An exposed helical surface that sets carboxylates, a guanidinium group and aliphatic side chains close together poses a mixed chemical problem. A partner must cover the nonpolar groups while compensating the charged ones for the water they lose. The site considered here lies on a ribosomal protein L7/L12 C-terminal domain-containing protein from Corallococcus, and the binder is an antibody Fv.

Target sequence, possibly a single domain of the protein: MDFSKKAVDVLSELRGRGLTVEQALNEMRGMKLGLINVVKALRAVEGMGLRDAVDLMDSRGDSKEF

Starting design: VH: EVKLVESGGGLVKPGGSLKLSCAASGFTFSDYEMSWVRQTPEKRLEWVVSINKHNFIYYLDSVKGRFTVSRDNARNILYLQMTSLRSEDTAMYFCARGKRLGGRYSYIMDVWGAGTSVTVSS VL: DVLMTQTPLSLPVSLGDQASISCRSSQTLVNRGGNTLLDWFLQKPGQSPKLLIYKVSNRFSGVPDRFSGSGSGTDFTLKISRVEAEDLGVYYCFQRRGDTHTFGGGTKLEIK

All structures here are computed, and each verdict rests on a prediction of interface quality, with no affinity measured. Residues are numbered sequentially along each chain, without an antibody numbering scheme.

In the starting model, heavy-chain Phe56 rests against target Ile36, Val39, Leu50 and Val54. Salt bridges join heavy-chain Glu33 to target Arg51, heavy-chain Lys53 to target Asp58, and light-chain Arg97 to target Asp52. This design is the initial running best, and each variant is made from, and compared with, the running best of the moment.

The first variant, light-chain R97N in CDR-L3, ranks lower and is set aside. Arginine pairs with target Asp52, whereas asparagine is shorter and uncharged. Loss of that pairing is a plausible cause, but the variant cannot be placed reliably on the target, so its contacts are unknown.

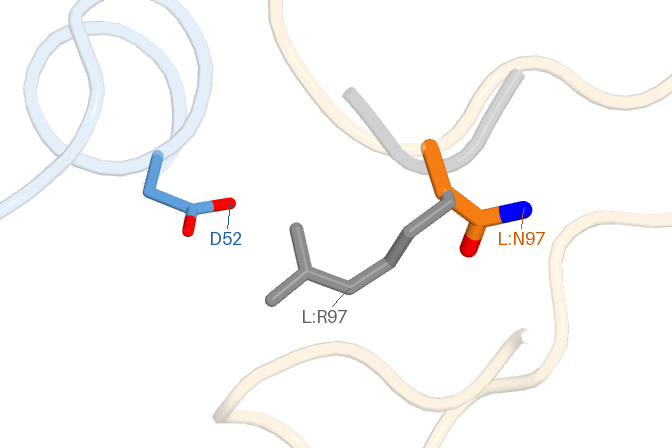
Light-chain R97N is overlaid on the earlier design's pose beside target Asp52, with the old side chain gray, the new one orange and the target blue. Throughout, dashed lines are the polar contacts of just the one model drawn; the description keeps to bonds found in a majority of the models.

Heavy-chain G103D in CDR-H3 leaves the ranking essentially unchanged. Neither glycine nor aspartate keeps a steady contact with the target, which may explain why the added charge matters so little. The running best retains glycine.

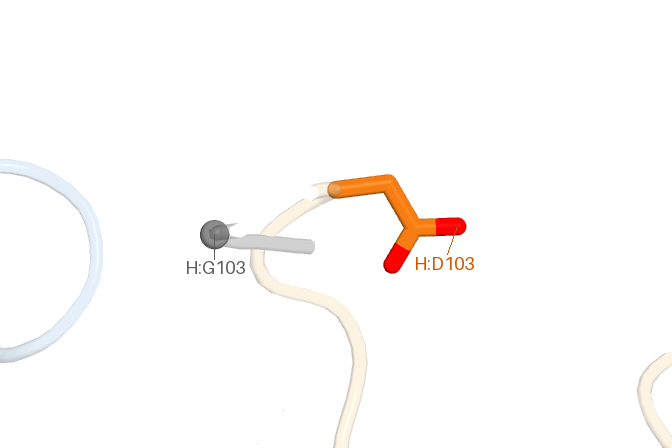
Heavy-chain G103D is shown, with no target residue near enough to draw.

With heavy-chain Y105D, also in CDR-H3, the modelled interface improves. Tyrosine lies against target Asp55, while the aspartate has no persistent partner. The gains appear elsewhere: heavy-chain Arg104 meets target Leu56, and light-chain Arg32 forms a salt bridge with target Asp52. Removing the bulky ring may let these arginines settle against the helix. The mutation is carried forward.

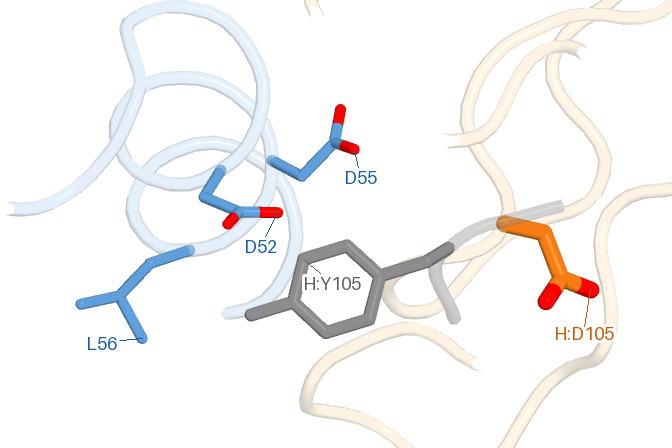
Heavy-chain Y105D appears with target Asp52, Asp55 and Leu56.

Heavy-chain Y107L in CDR-H3 and light-chain H101L in CDR-L3 together have a positive predicted effect. Heavy-chain Leu107 gives up the tyrosine's hydrogen bond to target Asp58 and only grazes Asp55. Light-chain Leu101 lies against target Arg51 without the histidine's hydrogen bond.

Around them, heavy-chain Arg100 trades packing against target Asp58 for salt bridges with Asp55 and Asp58, and heavy-chain Lys53 regains its bridge to Asp58. These ion pairs may outweigh the losses, which include a hydrogen bond from heavy-chain His54 to target Asp58 and packing of light-chain Arg32 against target Asp52. Both leucines enter the running best, although neither can be credited separately.

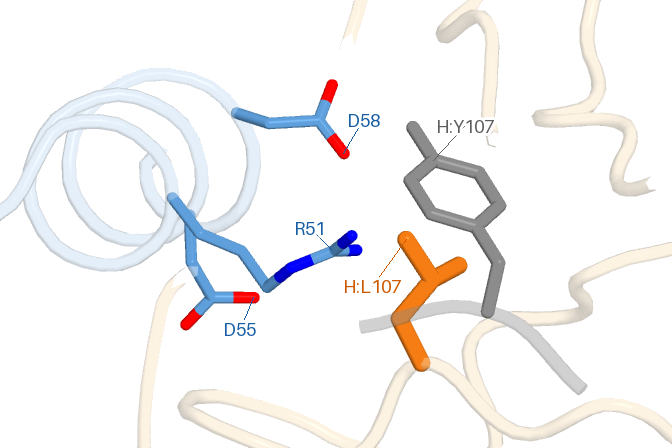
Heavy-chain Y107L is drawn with target Arg51, Asp55 and Asp58.

The CDR-H2 variant combining heavy-chain K53R and F56M ranks far lower. Arginine keeps the salt bridge to target Asp58 and adds a hydrogen bond to its backbone. Methionine still touches target Ile36, Val39 and Val54, exchanging Leu50 for Leu35. Among other shifts, heavy-chain Tyr58 loses its packing against target Arg51. A flexible thioether may cover the aliphatic patch less well than a ring, but the contacts do not clearly explain so large a fall. Neither mutation is kept.

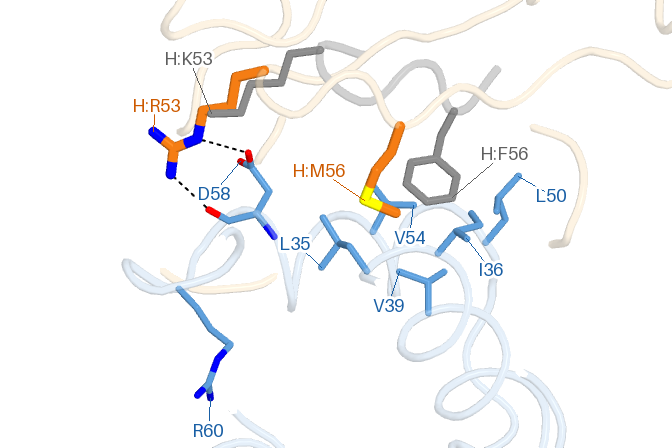
Heavy-chain K53R and F56M appear with target Leu35, Ile36, Val39, Leu50, Val54, Asp58 and Arg60.

For heavy-chain R104N in CDR-H3, the predicted effect is negative. In the running best, this arginine pairs with target Asp52 and Asp55, hydrogen-bonds to the Asp52 backbone and lies along Asp55 and Leu56. Asparagine merely brushes target Ser59. Reach and positive charge both seem useful over this acidic stretch, and arginine stays.

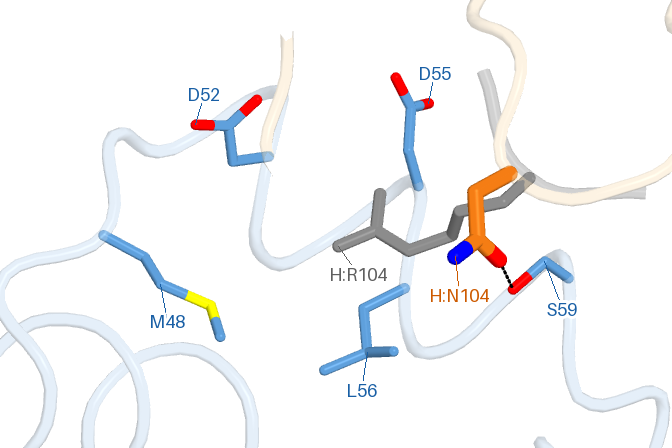
Heavy-chain R104N is shown with target Met48, Asp52, Asp55, Leu56 and Ser59.

Heavy-chain N55G in CDR-H2 ranks lower and is dropped. Neither residue contacts the target steadily. Elsewhere, heavy-chain His54 gains a hydrogen bond to target Asp58, and heavy-chain Arg104 loses packing against target Asp55. These shifts offer no clear explanation, though glycine might loosen the loop that presents heavy-chain Phe56.

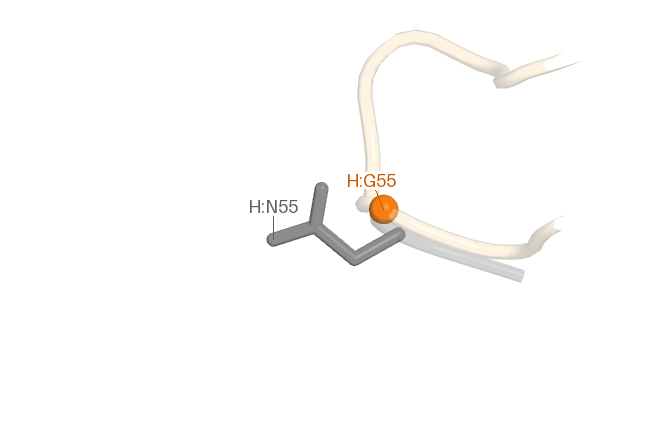
Heavy-chain N55G appears with no target residue within drawing range.

When heavy-chain Y58F in CDR-H2 accompanies light-chain G98D in CDR-L3, the modelled interface improves. Phenylalanine preserves the tyrosine's packing against target Leu50 and Arg51 and extends it to Val54. The light-chain aspartate only skims target Arg51, losing the hydrogen bond made by the glycine backbone. A ring without a hydroxyl plausibly suits this nonpolar surface, but the two contributions cannot be separated. Both mutations are carried forward.

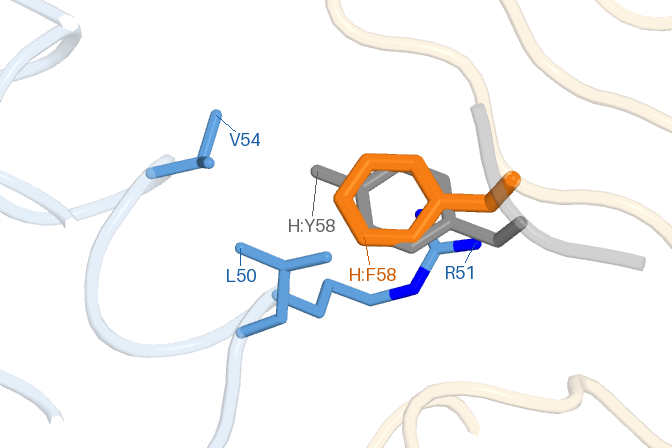
Heavy-chain Y58F is drawn beside target Leu50, Arg51 and Val54.

Heavy-chain F58W with heavy-chain R100E has a strongly negative predicted effect. Tryptophan touches the same target residues as phenylalanine. Glutamate, however, finds no steady partner where the CDR-H3 arginine pairs with target Asp55 and Asp58, and heavy-chain Lys53 also loses its bridge to Asp58. Charge reversal beside these carboxylates is the likelier cause, although the larger ring may contribute. The running best is unchanged.

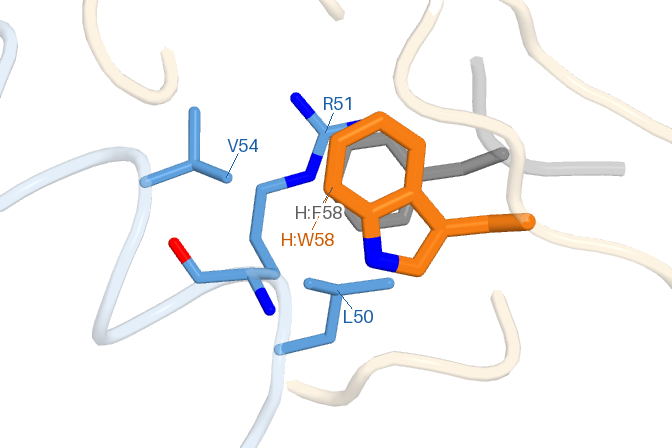
Heavy-chain F58W appears with target Leu50, Arg51 and Val54.

With heavy-chain R104I and D105H, the modelled interface deteriorates sharply, and both are discarded. Isoleucine rests on target Ser59 but cannot reproduce the arginine's salt bridges to Asp52 and Asp55. Heavy-chain Asp105, despite sitting near those like charges, by now makes a hydrogen bond from its backbone to target Asp55, which histidine scarcely reaches. Any relief from repulsion appears too small to offset the lost polar contacts.

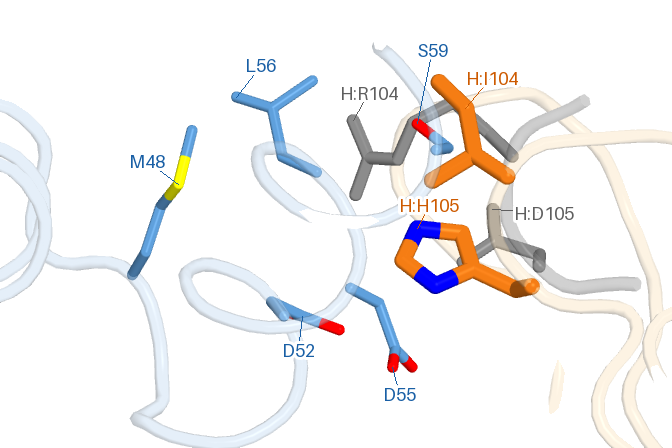
Heavy-chain R104I and D105H are shown with target Met48, Asp52, Asp55, Leu56 and Ser59.

The variant bearing heavy-chain N52R and F58I, both in CDR-H2, ranks far lower and is not retained. Where asparagine hardly meets target Val54, arginine lies against it and pairs with Asp55 and Asp58. Yet heavy-chain Lys53 loses its own bridge to target Asp58, and isoleucine keeps target Leu50 and Arg51 but misses Val54. The added cation may compete for carboxylates that already have partners, while the branched side chain may cover less than the ring.

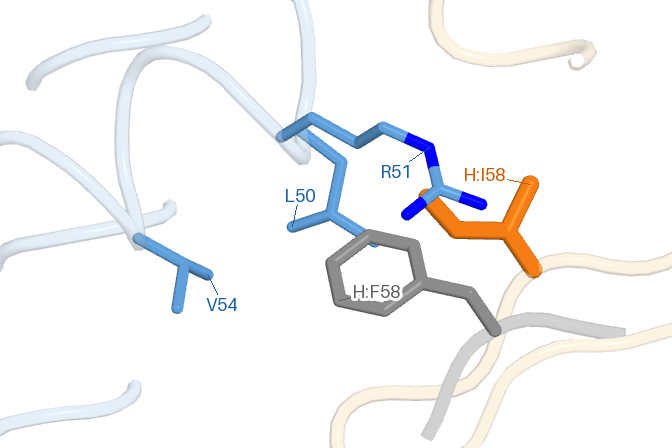
Heavy-chain F58I is drawn with target Leu50, Arg51 and Val54.

Light-chain N35G in CDR-L1 ranks higher and becomes the running best. Neither residue has a stable target contact, so the effect is presumably indirect. Light-chain Asn31 gains a hydrogen bond to target Asp52, perhaps because glycine lets the loop adjust. The contacts explain this only partly, since heavy-chain Arg104 loses its salt bridge to target Asp55 and its hydrogen bond to the Asp52 backbone.

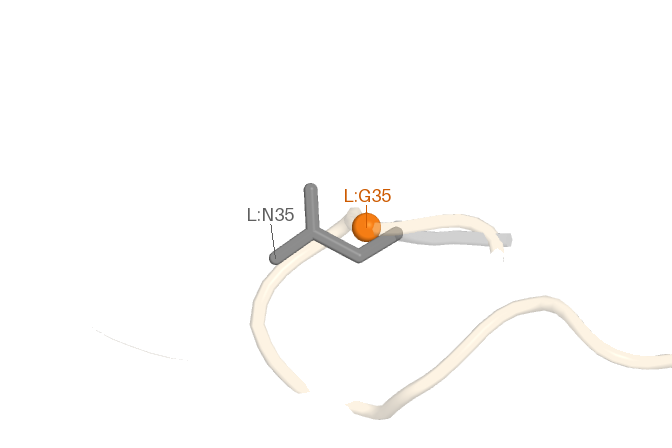
Light-chain N35G is shown, with no target residue close enough to include.

For heavy-chain K53A with light-chain L101F, the predicted effect is strongly negative. Alanine removes the salt bridge to target Asp58, while phenylalanine, like leucine, lies against target Arg51. Hydrogen bonds from light-chain Asn31 and the heavy-chain Asp105 backbone disappear, and heavy-chain Glu33 comes close to the like charge of target Asp55. Poorer charge compensation, crowding by the ring or both could be responsible. Neither mutation is adopted.

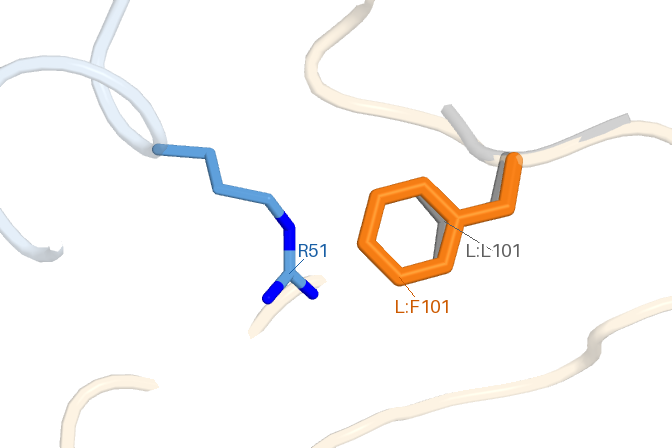
Light-chain L101F appears beside target Arg51.

Heavy-chain F56L alone makes the modelled interface deteriorate markedly. Phenylalanine spans target Leu35, Ile36, Val39 and Val54, whereas leucine reaches only Ile36 and Val54. Because this mutation stands alone, it gives good grounds to infer that the patch rewards the breadth of the ring as well as its hydrophobicity. Phenylalanine remains.

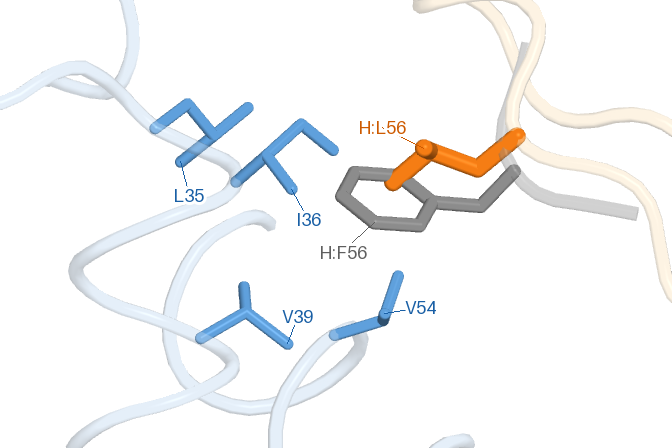
Heavy-chain F56L is shown with target Leu35, Ile36, Val39 and Val54.

Combining heavy-chain F58A and G103N gives a variant that ranks far lower. Alanine abandons the ring's contacts with target Leu50, Arg51 and Val54, and the backbone of light-chain Asp99 loses its hydrogen bond to Arg51. Asparagine, like the glycine it replaces, only glances off target Ser59. The missing ring is therefore the more probable cause, and the running best stands.

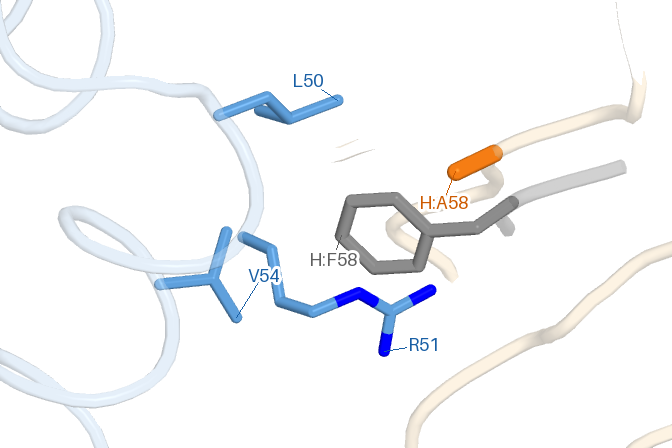
Heavy-chain F58A is drawn with target Leu50, Arg51 and Val54.

Heavy-chain R100H paired with light-chain L101Y has a large negative predicted effect, and neither is kept. The arginine bridges target Asp55 and Asp58, and the leucine rests against target Arg51. A shorter, mostly neutral histidine would be unlikely to sustain those ion pairs, and tyrosine demands more room. Both explanations are tentative, because the variant's position on the target is uncertain.

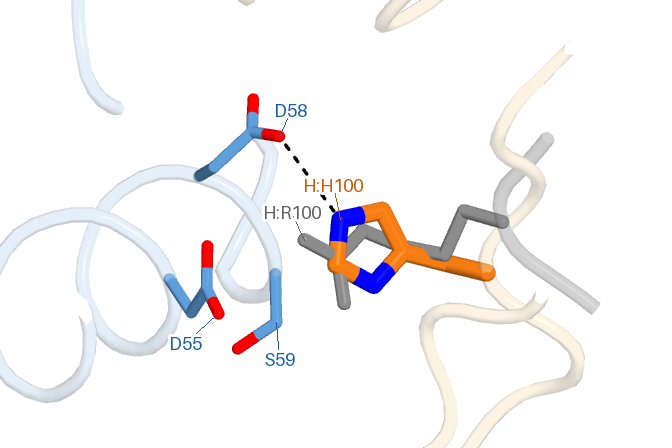
Heavy-chain R100H appears with target Asp55, Asp58 and Ser59.

With light-chain N31V and D99E, the design ranks far lower, and both mutations are rejected. Light-chain Asn31 hydrogen-bonds to target Asp52, while light-chain Asp99 in CDR-L3 engages the backbone of target Leu50 and Arg51. Valine has no polar side-chain group, and glutamate's extra methylene could misplace the carboxylate. No dependable model of the complex emerges to test either idea.

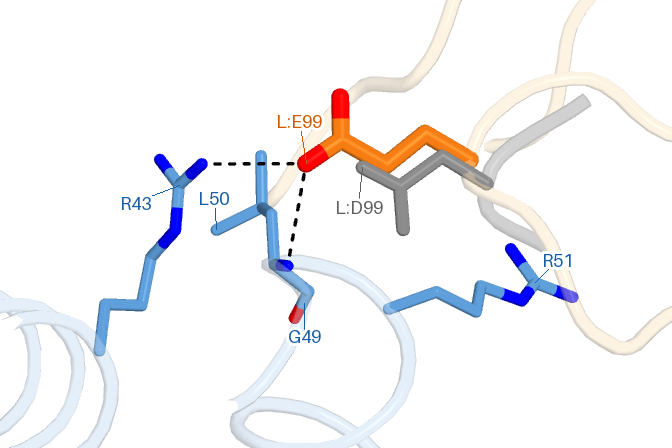
Light-chain D99E is shown with target Arg43, Gly49, Leu50 and Arg51.

The best design overall carries heavy-chain Y58F, Y105D and Y107L with light-chain N35G, G98D and H101L. It ranks far higher than the start, and its interface is predicted with confidence.

Final design: VH: EVKLVESGGGLVKPGGSLKLSCAASGFTFSDYEMSWVRQTPEKRLEWVVSINKHNFIFYLDSVKGRFTVSRDNARNILYLQMTSLRSEDTAMYFCARGKRLGGRDSLIMDVWGAGTSVTVSS VL: DVLMTQTPLSLPVSLGDQASISCRSSQTLVNRGGGTLLDWFLQKPGQSPKLLIYKVSNRFSGVPDRFSGSGSGTDFTLKISRVEAEDLGVYYCFQRRDDTLTFGGGTKLEIK

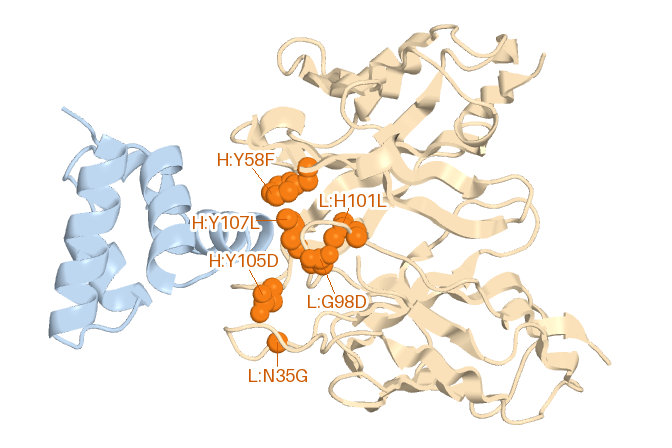
The final complex shows the target in pale blue and the binder in pale orange, with side chains that differ from the start as orange spheres.

Against this target, the predictions favor aromatic cover for the nonpolar surface and long cations for the acidic helix. Heavy-chain Phe56 covers target Leu35, Ile36, Val39 and Val54, and heavy-chain Phe58 continues across Leu50 and Arg51. Heavy-chain Lys53, Arg100 and Arg104 together meet target Asp52, Asp55 and Asp58, helped by a hydrogen bond from light-chain Asn31. Target Arg51 is served by a countercharge from heavy-chain Glu33, hydrogen bonds from light-chain Asp99 and aliphatic packing from light-chain Leu101. Among these positions, single mutations support heavy-chain Phe56 and Arg104 most directly, while the rest depend on paired mutations or modelled contacts.

The predictions also favor smaller residues than tyrosine at heavy-chain 105 and, less certainly, 107, along with glycine at light-chain 35. Heavy-chain Asn55 and light-chain Arg97 appear worth keeping despite their absence from the final contacts. The changes to avoid, on this computed evidence, are replacing either phenyl ring with a nonaromatic side chain, removing or reversing the positive charges that face the target's aspartates and, more tentatively, adding another cation at heavy-chain 52 or a large ring at light-chain 101.